# Side-chain swaps in a minibinder for a YdhG-like protein

The target is a YdhG-like domain-containing protein from a Flavobacteriales bacterium.

Target sequence: MRKPKPSKPSSILAGGARFANAQELLDFLPVDERALMEVLREFIISEAPDLKERLSFNILAYKGRRDVCFIWPASVLWGGKKTYDGVRFGFSHADLLDDPSGYLERGSRKQVYWRDLTQFTRADERMLRQLLREAVERDRERTAGLK

Starting binder, 94 residues: SARETLERIQKEIGVSYDPDDLRRFGRRAGLDLPVAPIDALVFLSQNFSLARIEEKLRELGVSEADVREIIRLVEAVQRVMADRFGIDLDEINN

Folding the sequences together gives this model.
Amino acid sequence: MRKPKPSKPSSILAGGARFANAQELLDFLPVDERALMEVLREFIISEAPDLKERLSFNILAYKGRRDVCFIWPASVLWGGKKTYDGVRFGFSHADLLDDPSGYLERGSRKQVYWRDLTQFTRADERMLRQLLREAVERDRERTAGLK
Amino acid sequence: SARETLERIQKEIGVSYDPDDLRRFGRRAGLDLPVAPIDALVFLSQNFSLARIEEKLRELGVSEADVREIIRLVEAVQRVMADRFGIDLDEINN
């Protein structure tokens, strides 16, 4: 009489990543992405100290009264596929921002626009400072229940 | 059932996302599910292509009907992520 083999543990978790906090995310990243993420975290905290940083679905999101912006390293996949390099700096309500030079990539999206960065230049810093300050101001106006 | 399969998968993951995030996400996706199945759906959609998810589910012995339902639910998750974080669905599904 033959007994069935015991089933192996599921392989559903193989190749998956989940982080408990921002430091675990940073430790996972390739050195270039980690360095850029650390610079961008410090930039956001310095420019917008009242935003709350949260690790949301392995992405660093920054919330005032509503979601304001996020930084998404390329090695944090979706669909198991890497589709850009570096770090995606996104604005959650970018349709409210004045971006006449088209610095943010809009595509056909209604609200979420971003800039993909492989480095953080002085030009990037100037553009993102202006956009982030405006985004914070728009968040204050919208979430206060103003009519 | 698809829900029971997703609950089993979540137990194997072990570490859950924030329940409040999962509830908000589930409402936005139109999912009538507890947080544990939603957590599993997000994990699957982050880490694997749709084809890879189907393959893994079949390896677990999941019925074809439940595989189809889970894929439909993953696609609902993908649409919310496209809206919230700007994921390009054509890129990740092709």

The target's site combines strand residues (Arg54, Ser56, Ile59, Phe70, Trp72) with loops carrying Ile12, Leu13, Arg18, Phe57, Asp67 and Trp78 to Gly80. All structures and binding effects here come from computation, not experiment.

Each trial alters the running best, initially the starting binder, and only improvements are carried forward. Residues belong to the binder unless marked as the target's.

## Trial 1: D21Y

What does tyrosine do in place of aspartate in helix 2?

Result: Predicted binding is essentially unchanged. Tyr21 keeps the hydrogen bond to target Ser56 but leaves target Phe57, which Gln46 now touches. Contacts gained and lost elsewhere may cancel.

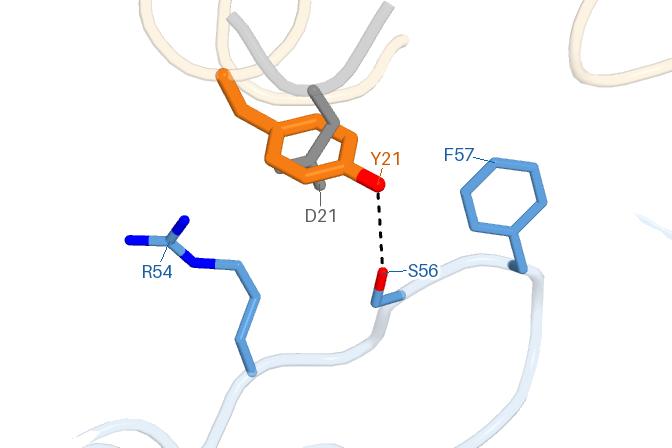
D21Y beside target Arg54, Ser56 and Phe57, with the old side chain gray, the new one orange and target residues blue. Only one of the repeated predictions is pictured each time, with dashes for its possible hydrogen bonds; the discussion ignores those that don't recur across predictions.

## Trial 2: L22F, F25M, F48I, Q78W

How do these hydrophobic swaps in helix 2, a loop and helix 5 fare?

Result: Predicted binding is sharply reduced. Met25 still meets target Phe57, Ile48 settles against target Ile12, and the new tryptophan reaches target Trp78. However, Phe22 makes no lasting contact, and Val15 and Tyr17 release target Arg18. No single swap can be blamed.

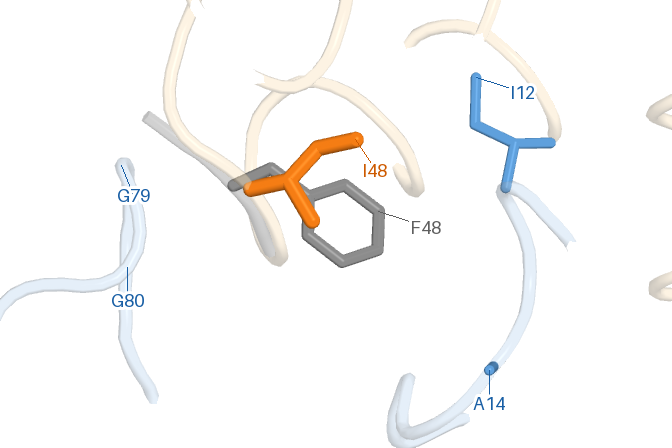
F48I with target Ile12, Ala14, Gly79 and Gly80.

## Trial 3: F48Y

Does adding a hydroxyl to this loop ring matter?

Result: Predicted binding is improved, and this becomes the running best. Phe48 only grazed the target, whereas Tyr48 rests against target Ile12 and hydrogen-bonds to its backbone. That closer fit may outweigh Lys56 losing its bond to target Ser11.

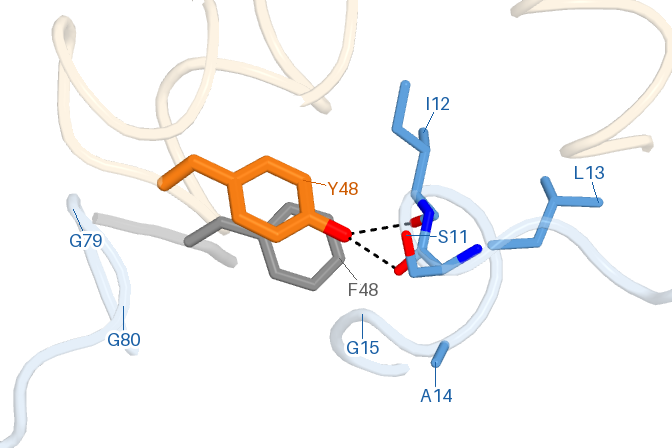
F48Y with target Ser11 to Gly15, Gly79 and Gly80.

## Trial 4: D21K, R24H, L60R

What follows from rearranging charges in helices 2 and 4?

Result: Predicted binding is reduced. His24 removes a positive charge near target Arg54, and Arg60 keeps leucine's contact with target Ile12. Lys21, though, gives up the hydrogen bond to target Ser56 and the contact with target Phe57, a plausible cost.

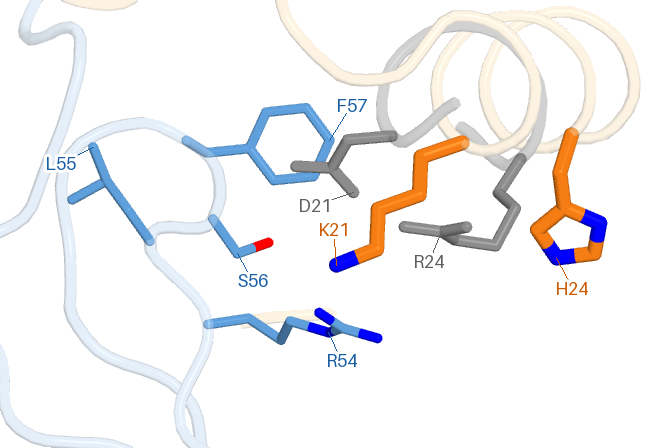
D21K and R24H near target Arg54, Ser56 and Phe57.

## Trial 5: I13T, L22T, L73H, I92V

What happens with smaller or more polar residues in helices 1, 2, 5 and 6?

Result: The swaps improve predicted binding and join the running best. Thr13 trades isoleucine's packing against target Leu13 and Arg18 for a backbone hydrogen bond with target Gly16. Thr22 loosens contact with target Phe57, His73 stays off the interface, and Val92 retains target Trp78 and Gly79. These contacts do not readily explain the gain.

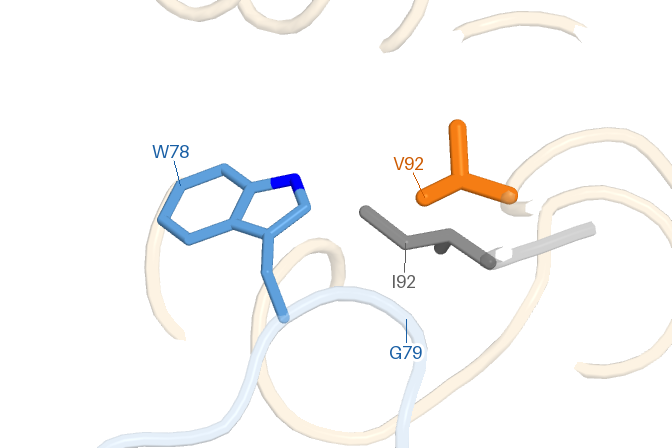
I92V beside target Trp78 and Gly79.

## Trial 6: S45A, M81Y, R84F

How does alanine in helix 3 combine with new aromatic rings in helix 5?

Result: Predicted binding is greatly reduced, and the binder shifts. Ala45 preserves serine's contacts, and Tyr81 adds a hydrogen bond to the backbone of target Phe57. Phe84 cannot replace arginine's salt bridge with target Asp67 or hydrogen bond to target Ser56, making it a likely contributor.

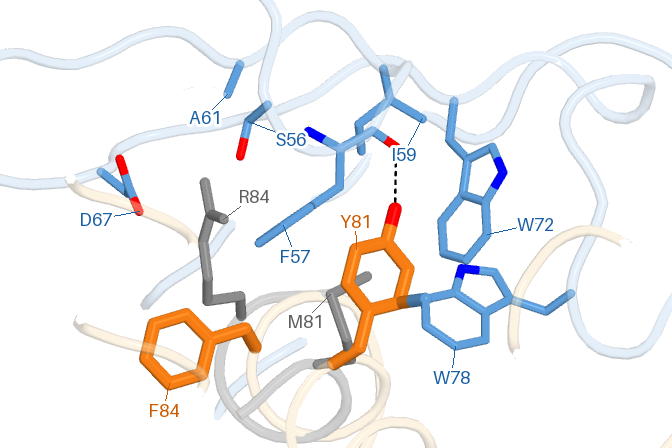
R84F and M81Y among target Ser56, Phe57, Asp67 and Trp78.

## Trial 7: N47Y

What is the effect of tyrosine at this helix 3 position?

Result: This swap alone strongly reduces predicted binding. Asn47 lay against target Leu13, while Tyr47 only skims it and target Ala17, Gly79 and Gly80. The ring may be too bulky to settle between these loops.

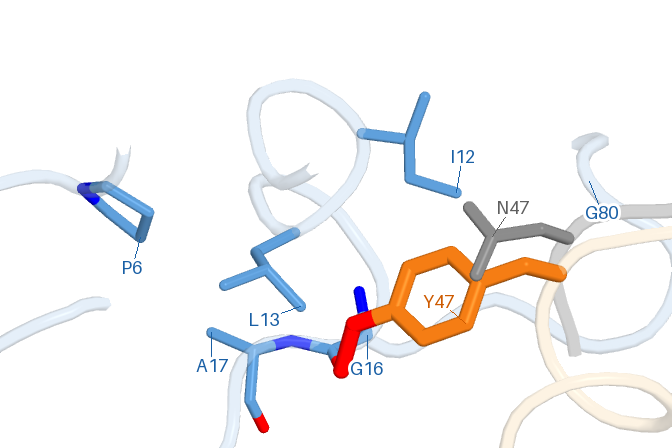
N47Y with target Leu13, Ala17 and Gly80.

## Trial 8: V42A

Does trimming this helix 3 side chain make a difference?

Result: Predicted binding is reduced. Val42 touches both target Phe57 and Trp78, but alanine reaches only Phe57. Valine's branches probably help fill the space between the rings.

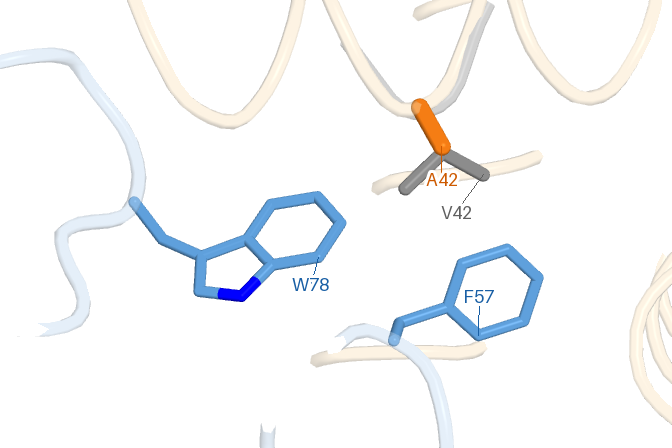
V42A with target Phe57 and Trp78.

## Trial 9: S16Q, Y17T, F43D, Q46N

What comes of polar swaps in helix 3 and the loop after helix 1?

Result: The pose moves, with predicted binding much reduced. Gln16 loses serine's faint contacts, and Thr17 loses target Phe57. Asp43 meets target Arg18. The shorter Asn46 bonds to target Asn58 and Leu77 instead of the Phe57 backbone, so a weakened hold on that residue may matter.

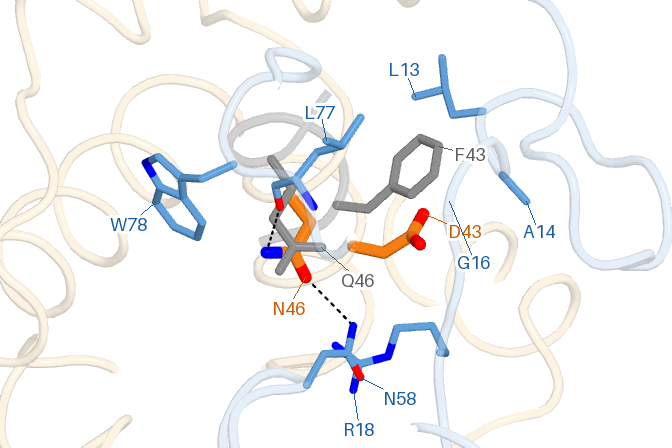
Q46N and F43D near target Arg18, Asn58, Leu77 and Trp78.

## Trial 10: D21S, D83Q, I87R, E91D

How does the binder respond to altered charges in helix 2 and from helix 5 onward?

Result: Predicted binding is heavily reduced, and the binder repositions. Ser21 lacks the bond to target Ser56, while Arg87 abandons target Trp72 and Trp78, whose rings probably suit a nonpolar partner. Gln83 remains marginal, and Asp91 loses glutamate's light contacts.

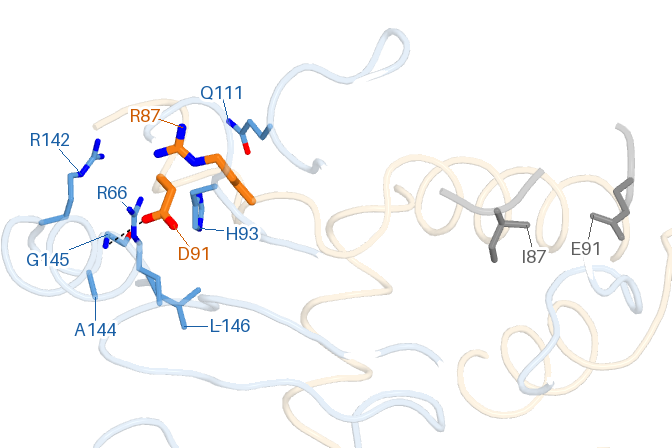
I87R and E91D near target Arg66, His93, Gln111 and Arg142, with the earlier binder overlaid on this variant's pose.

## Trial 11: R24L, F25L, N47S

What do leucines in helix 2 and serine in helix 3 bring?

Result: Improved predicted binding makes this the running best. Leu24 removes the positive charge near target Arg54, which gains a salt bridge with Asp18. Leu25 keeps contact with target Phe57, joined by Met81. Ser47 leaves target Leu13 and brushes target Gly79 and Gly80. Eased repulsion could contribute, though no swap is isolated.

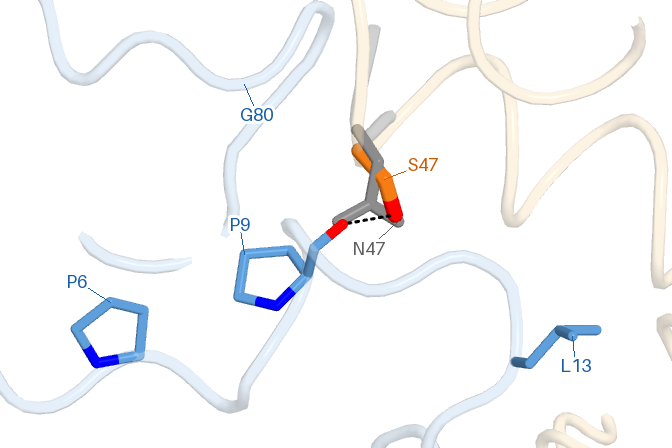
N47S with target Pro6, Pro9, Leu13 and Gly80.

## Trial 12: L44Q, K56E, R84H, I87N

What happens with polar replacements in helices 3 to 5 and the following loop?

Result: Predicted binding is severely reduced, and no reliable placement emerges. Previously, Leu44 had no stable contact, Lys56 touched target Ile12, Arg84 bonded to target Ser56 and Asp67, and Ile87 met target Trp72 and Trp78. Disturbing the last two positions may be costly, but the new contacts are unknown.

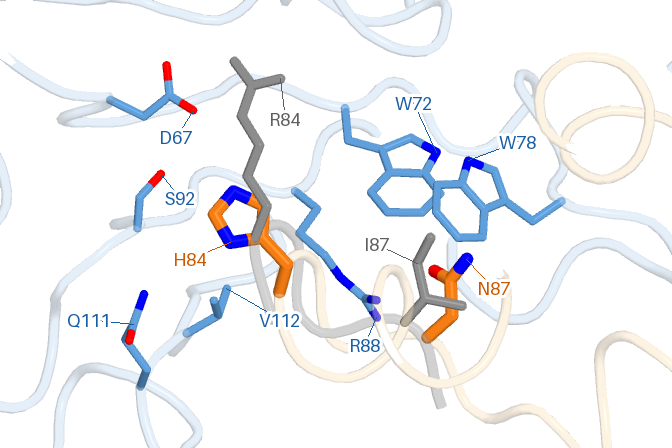
R84H and I87N with target Asp67, Trp72 and Trp78.

## Trial 13: T13V, Y17R, M81F, I87L

How do these swaps in helices 1 and 5 and their adjoining loops play out?

Result: There is a large reduction in predicted binding. Val13 gains target Arg18, and Phe81 extends methionine's contacts to target Ile59 and Trp72. Yet Arg17 trades target Phe57 for target Ala20, and Leu87 loses target Trp72. Added hydrophobic contact apparently does not guarantee a better fit.

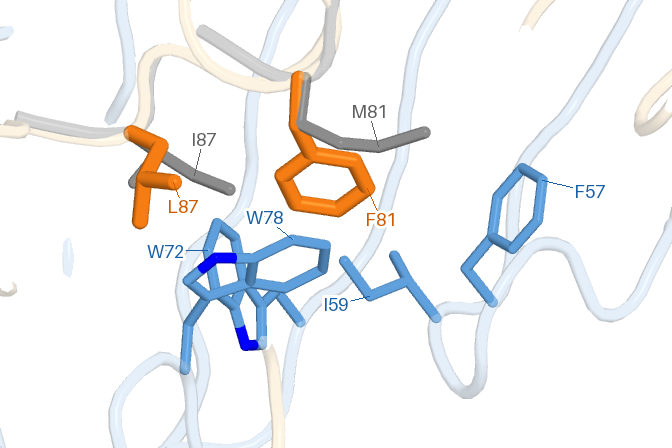
M81F and I87L among target Phe57, Ile59, Trp72 and Trp78.

## Trial 14: L44E, Q46M, N94S

What results from changing helix 3 and the binder's tail?

Result: Predicted binding is far reduced, with a shifted pose. Glu44 newly engages target Ile12 to Ala14, while Ser94 loses a faint contact with target Lys81. Met46 keeps its backbone bonds but lacks the amide that hydrogen-bonded to target Phe57. As in trial 9, losing that bond is a possible cause.

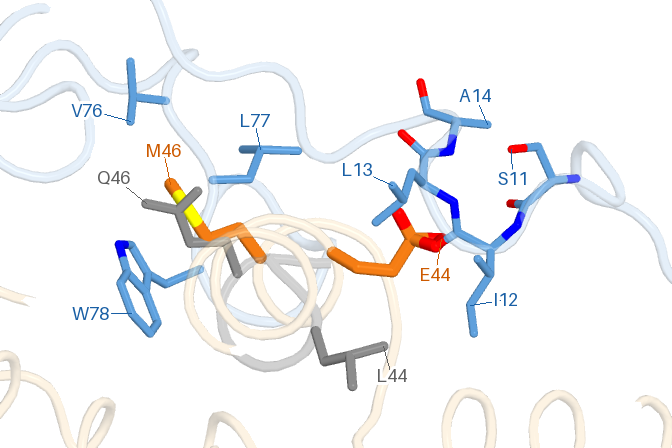
Q46M and L44E near target Ile12, Leu13, Ala14 and Trp78.

## Trial 15: I9H, E12Q, D21Y, F85L

How does Tyr21 fare alongside swaps in helices 1 and 5?

Result: Together they greatly reduce predicted binding. His9 grazes target Ile12, Gln12 leaves target Leu13, and Leu85 keeps target Ile59 and Phe70 while adding target Trp72. Tyr21 forfeits aspartate's salt bridge with target Arg54, and both it and Arg84 stop hydrogen-bonding to target Ser56. Since D21Y was neutral earlier, context or the other swaps probably matter.

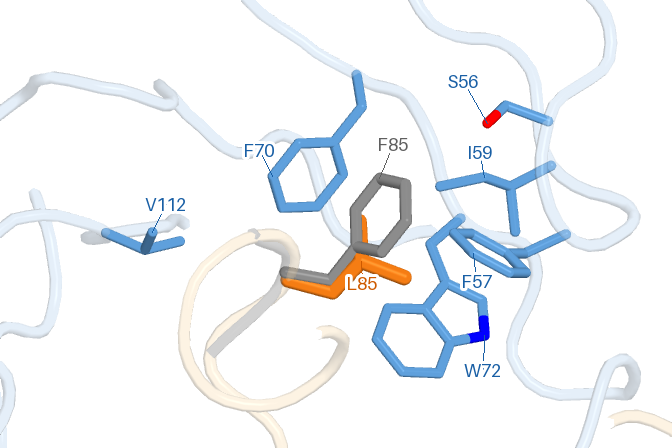
F85L among target Ile59, Phe70 and Trp72.

## Trial 16: R8H, F85I, V92L

What do histidine in helix 1 and aliphatic swaps in helices 5 and 6 do?

Result: Predicted binding is reduced. Position 8 stays off the interface, Leu92 preserves valine's contacts, and Ile85 touches the same target residues as Leu85 did. The contacts leave the decline unexplained, though phenylalanine's flat ring may fit this aromatic patch better.

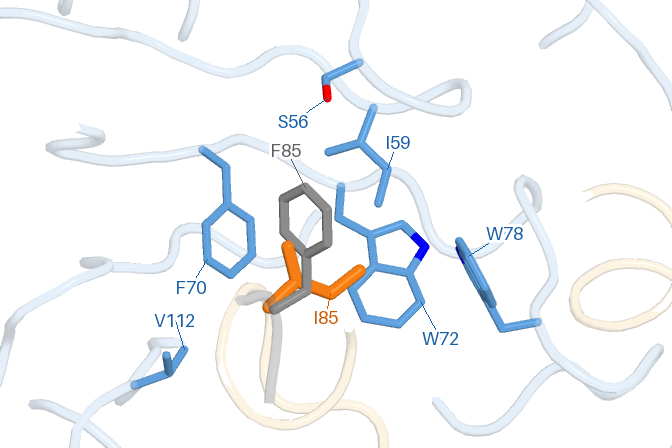
F85I with target Ile59, Phe70, Trp72 and Trp78.

## Trial 17: Y48M

What does methionine do at this loop position?

Result: Predicted binding is about unchanged, so Tyr48 stays. Met48 loses the packing and hydrogen bond with target Ile12, merely brushing target Gly79 and Gly80, while Phe85 gains target Trp72. The tyrosine bond therefore seems dispensable in this background.

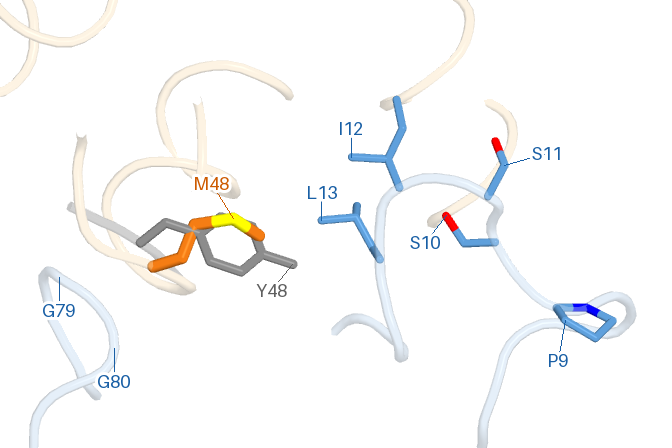
Y48M near target Ile12, Gly79 and Gly80.

## Trial 18: F43R, K56E, L60M, I87V

How do charge changes in helices 3 and 4 combine with conservative swaps in helix 4 and a loop?

Result: The set leaves predicted binding roughly unchanged and is not kept. Arg43 is as peripheral as phenylalanine was. Glu56 and Met60 still touch target Ile12, and Val87 retains target Trp72 and Trp78, suggesting that the packing survives.

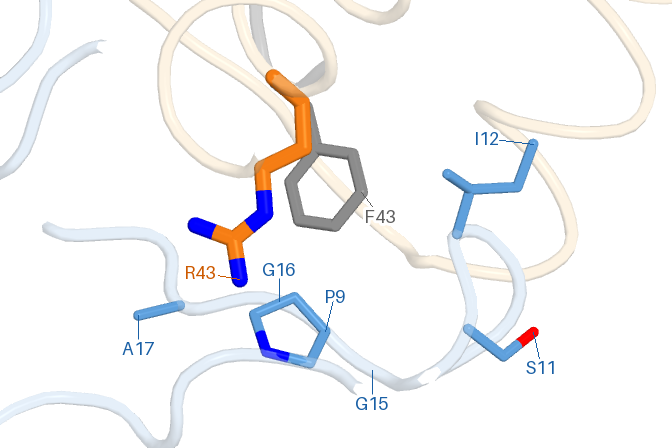
F43R beside target Gly15, Gly16 and Ala17.

## What the target wants from a binder

The overall best comes from trial 11 and carries I13T, L22T, R24L, F25L, N47S, F48Y, L73H and I92V. Its interface is confidently modelled, and its predicted binding is greatly improved over the start.

Final sequence: SARETLERIQKETGVSYDPDDTRLLGRRAGLDLPVAPIDALVFLSQSYSLARIEEKLRELGVSEADVREIIRHVEAVQRVMADRFGIDLDEVNN

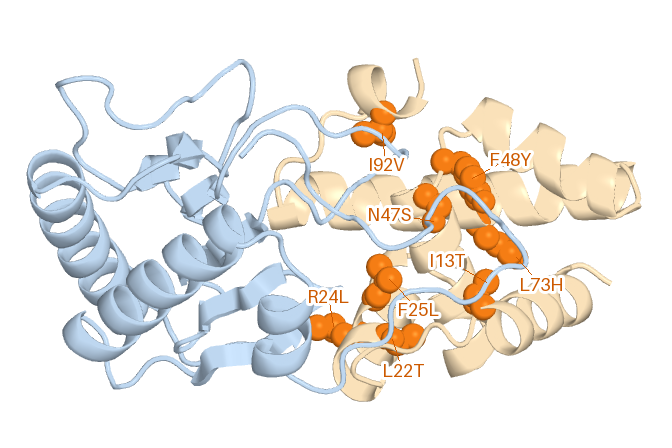
The whole final complex, with the target pale blue, the binder pale orange and side chains that differ from the start as orange spheres.

The predictions favor nonpolar cover for the target's aromatic rings. Tyr17, Leu25, Val42 and Met81 surround target Phe57, while Val42, Met81, Ile87 and Val92 meet target Trp78. Position 42 prefers valine to alanine, and 87 appears to suit isoleucine or valine. Phe85 covers target Ile59 and Phe70. Positions 48, 56 and 60, near target Ile12, seem more tolerant.

The favored polar contacts are Asp18 and Asp21 with target Arg54, Asp21 and Arg84 with target Ser56, and Arg84 with target Asp67. Gln46 reaches the backbone of target Phe57 with its side chain, while the backbone at 45 and 46 pairs with target Gly79 and Gly80.

The clearest things to avoid, each tested alone, are tyrosine at 47, where the smaller asparagine or serine is accommodated, and alanine at 42. Less certainly, because the swaps came in groups, the predictions disfavor positive charge near target Arg54, polar residues at 87, and replacing Tyr17, Gln46, Met81, Arg84 or Phe85.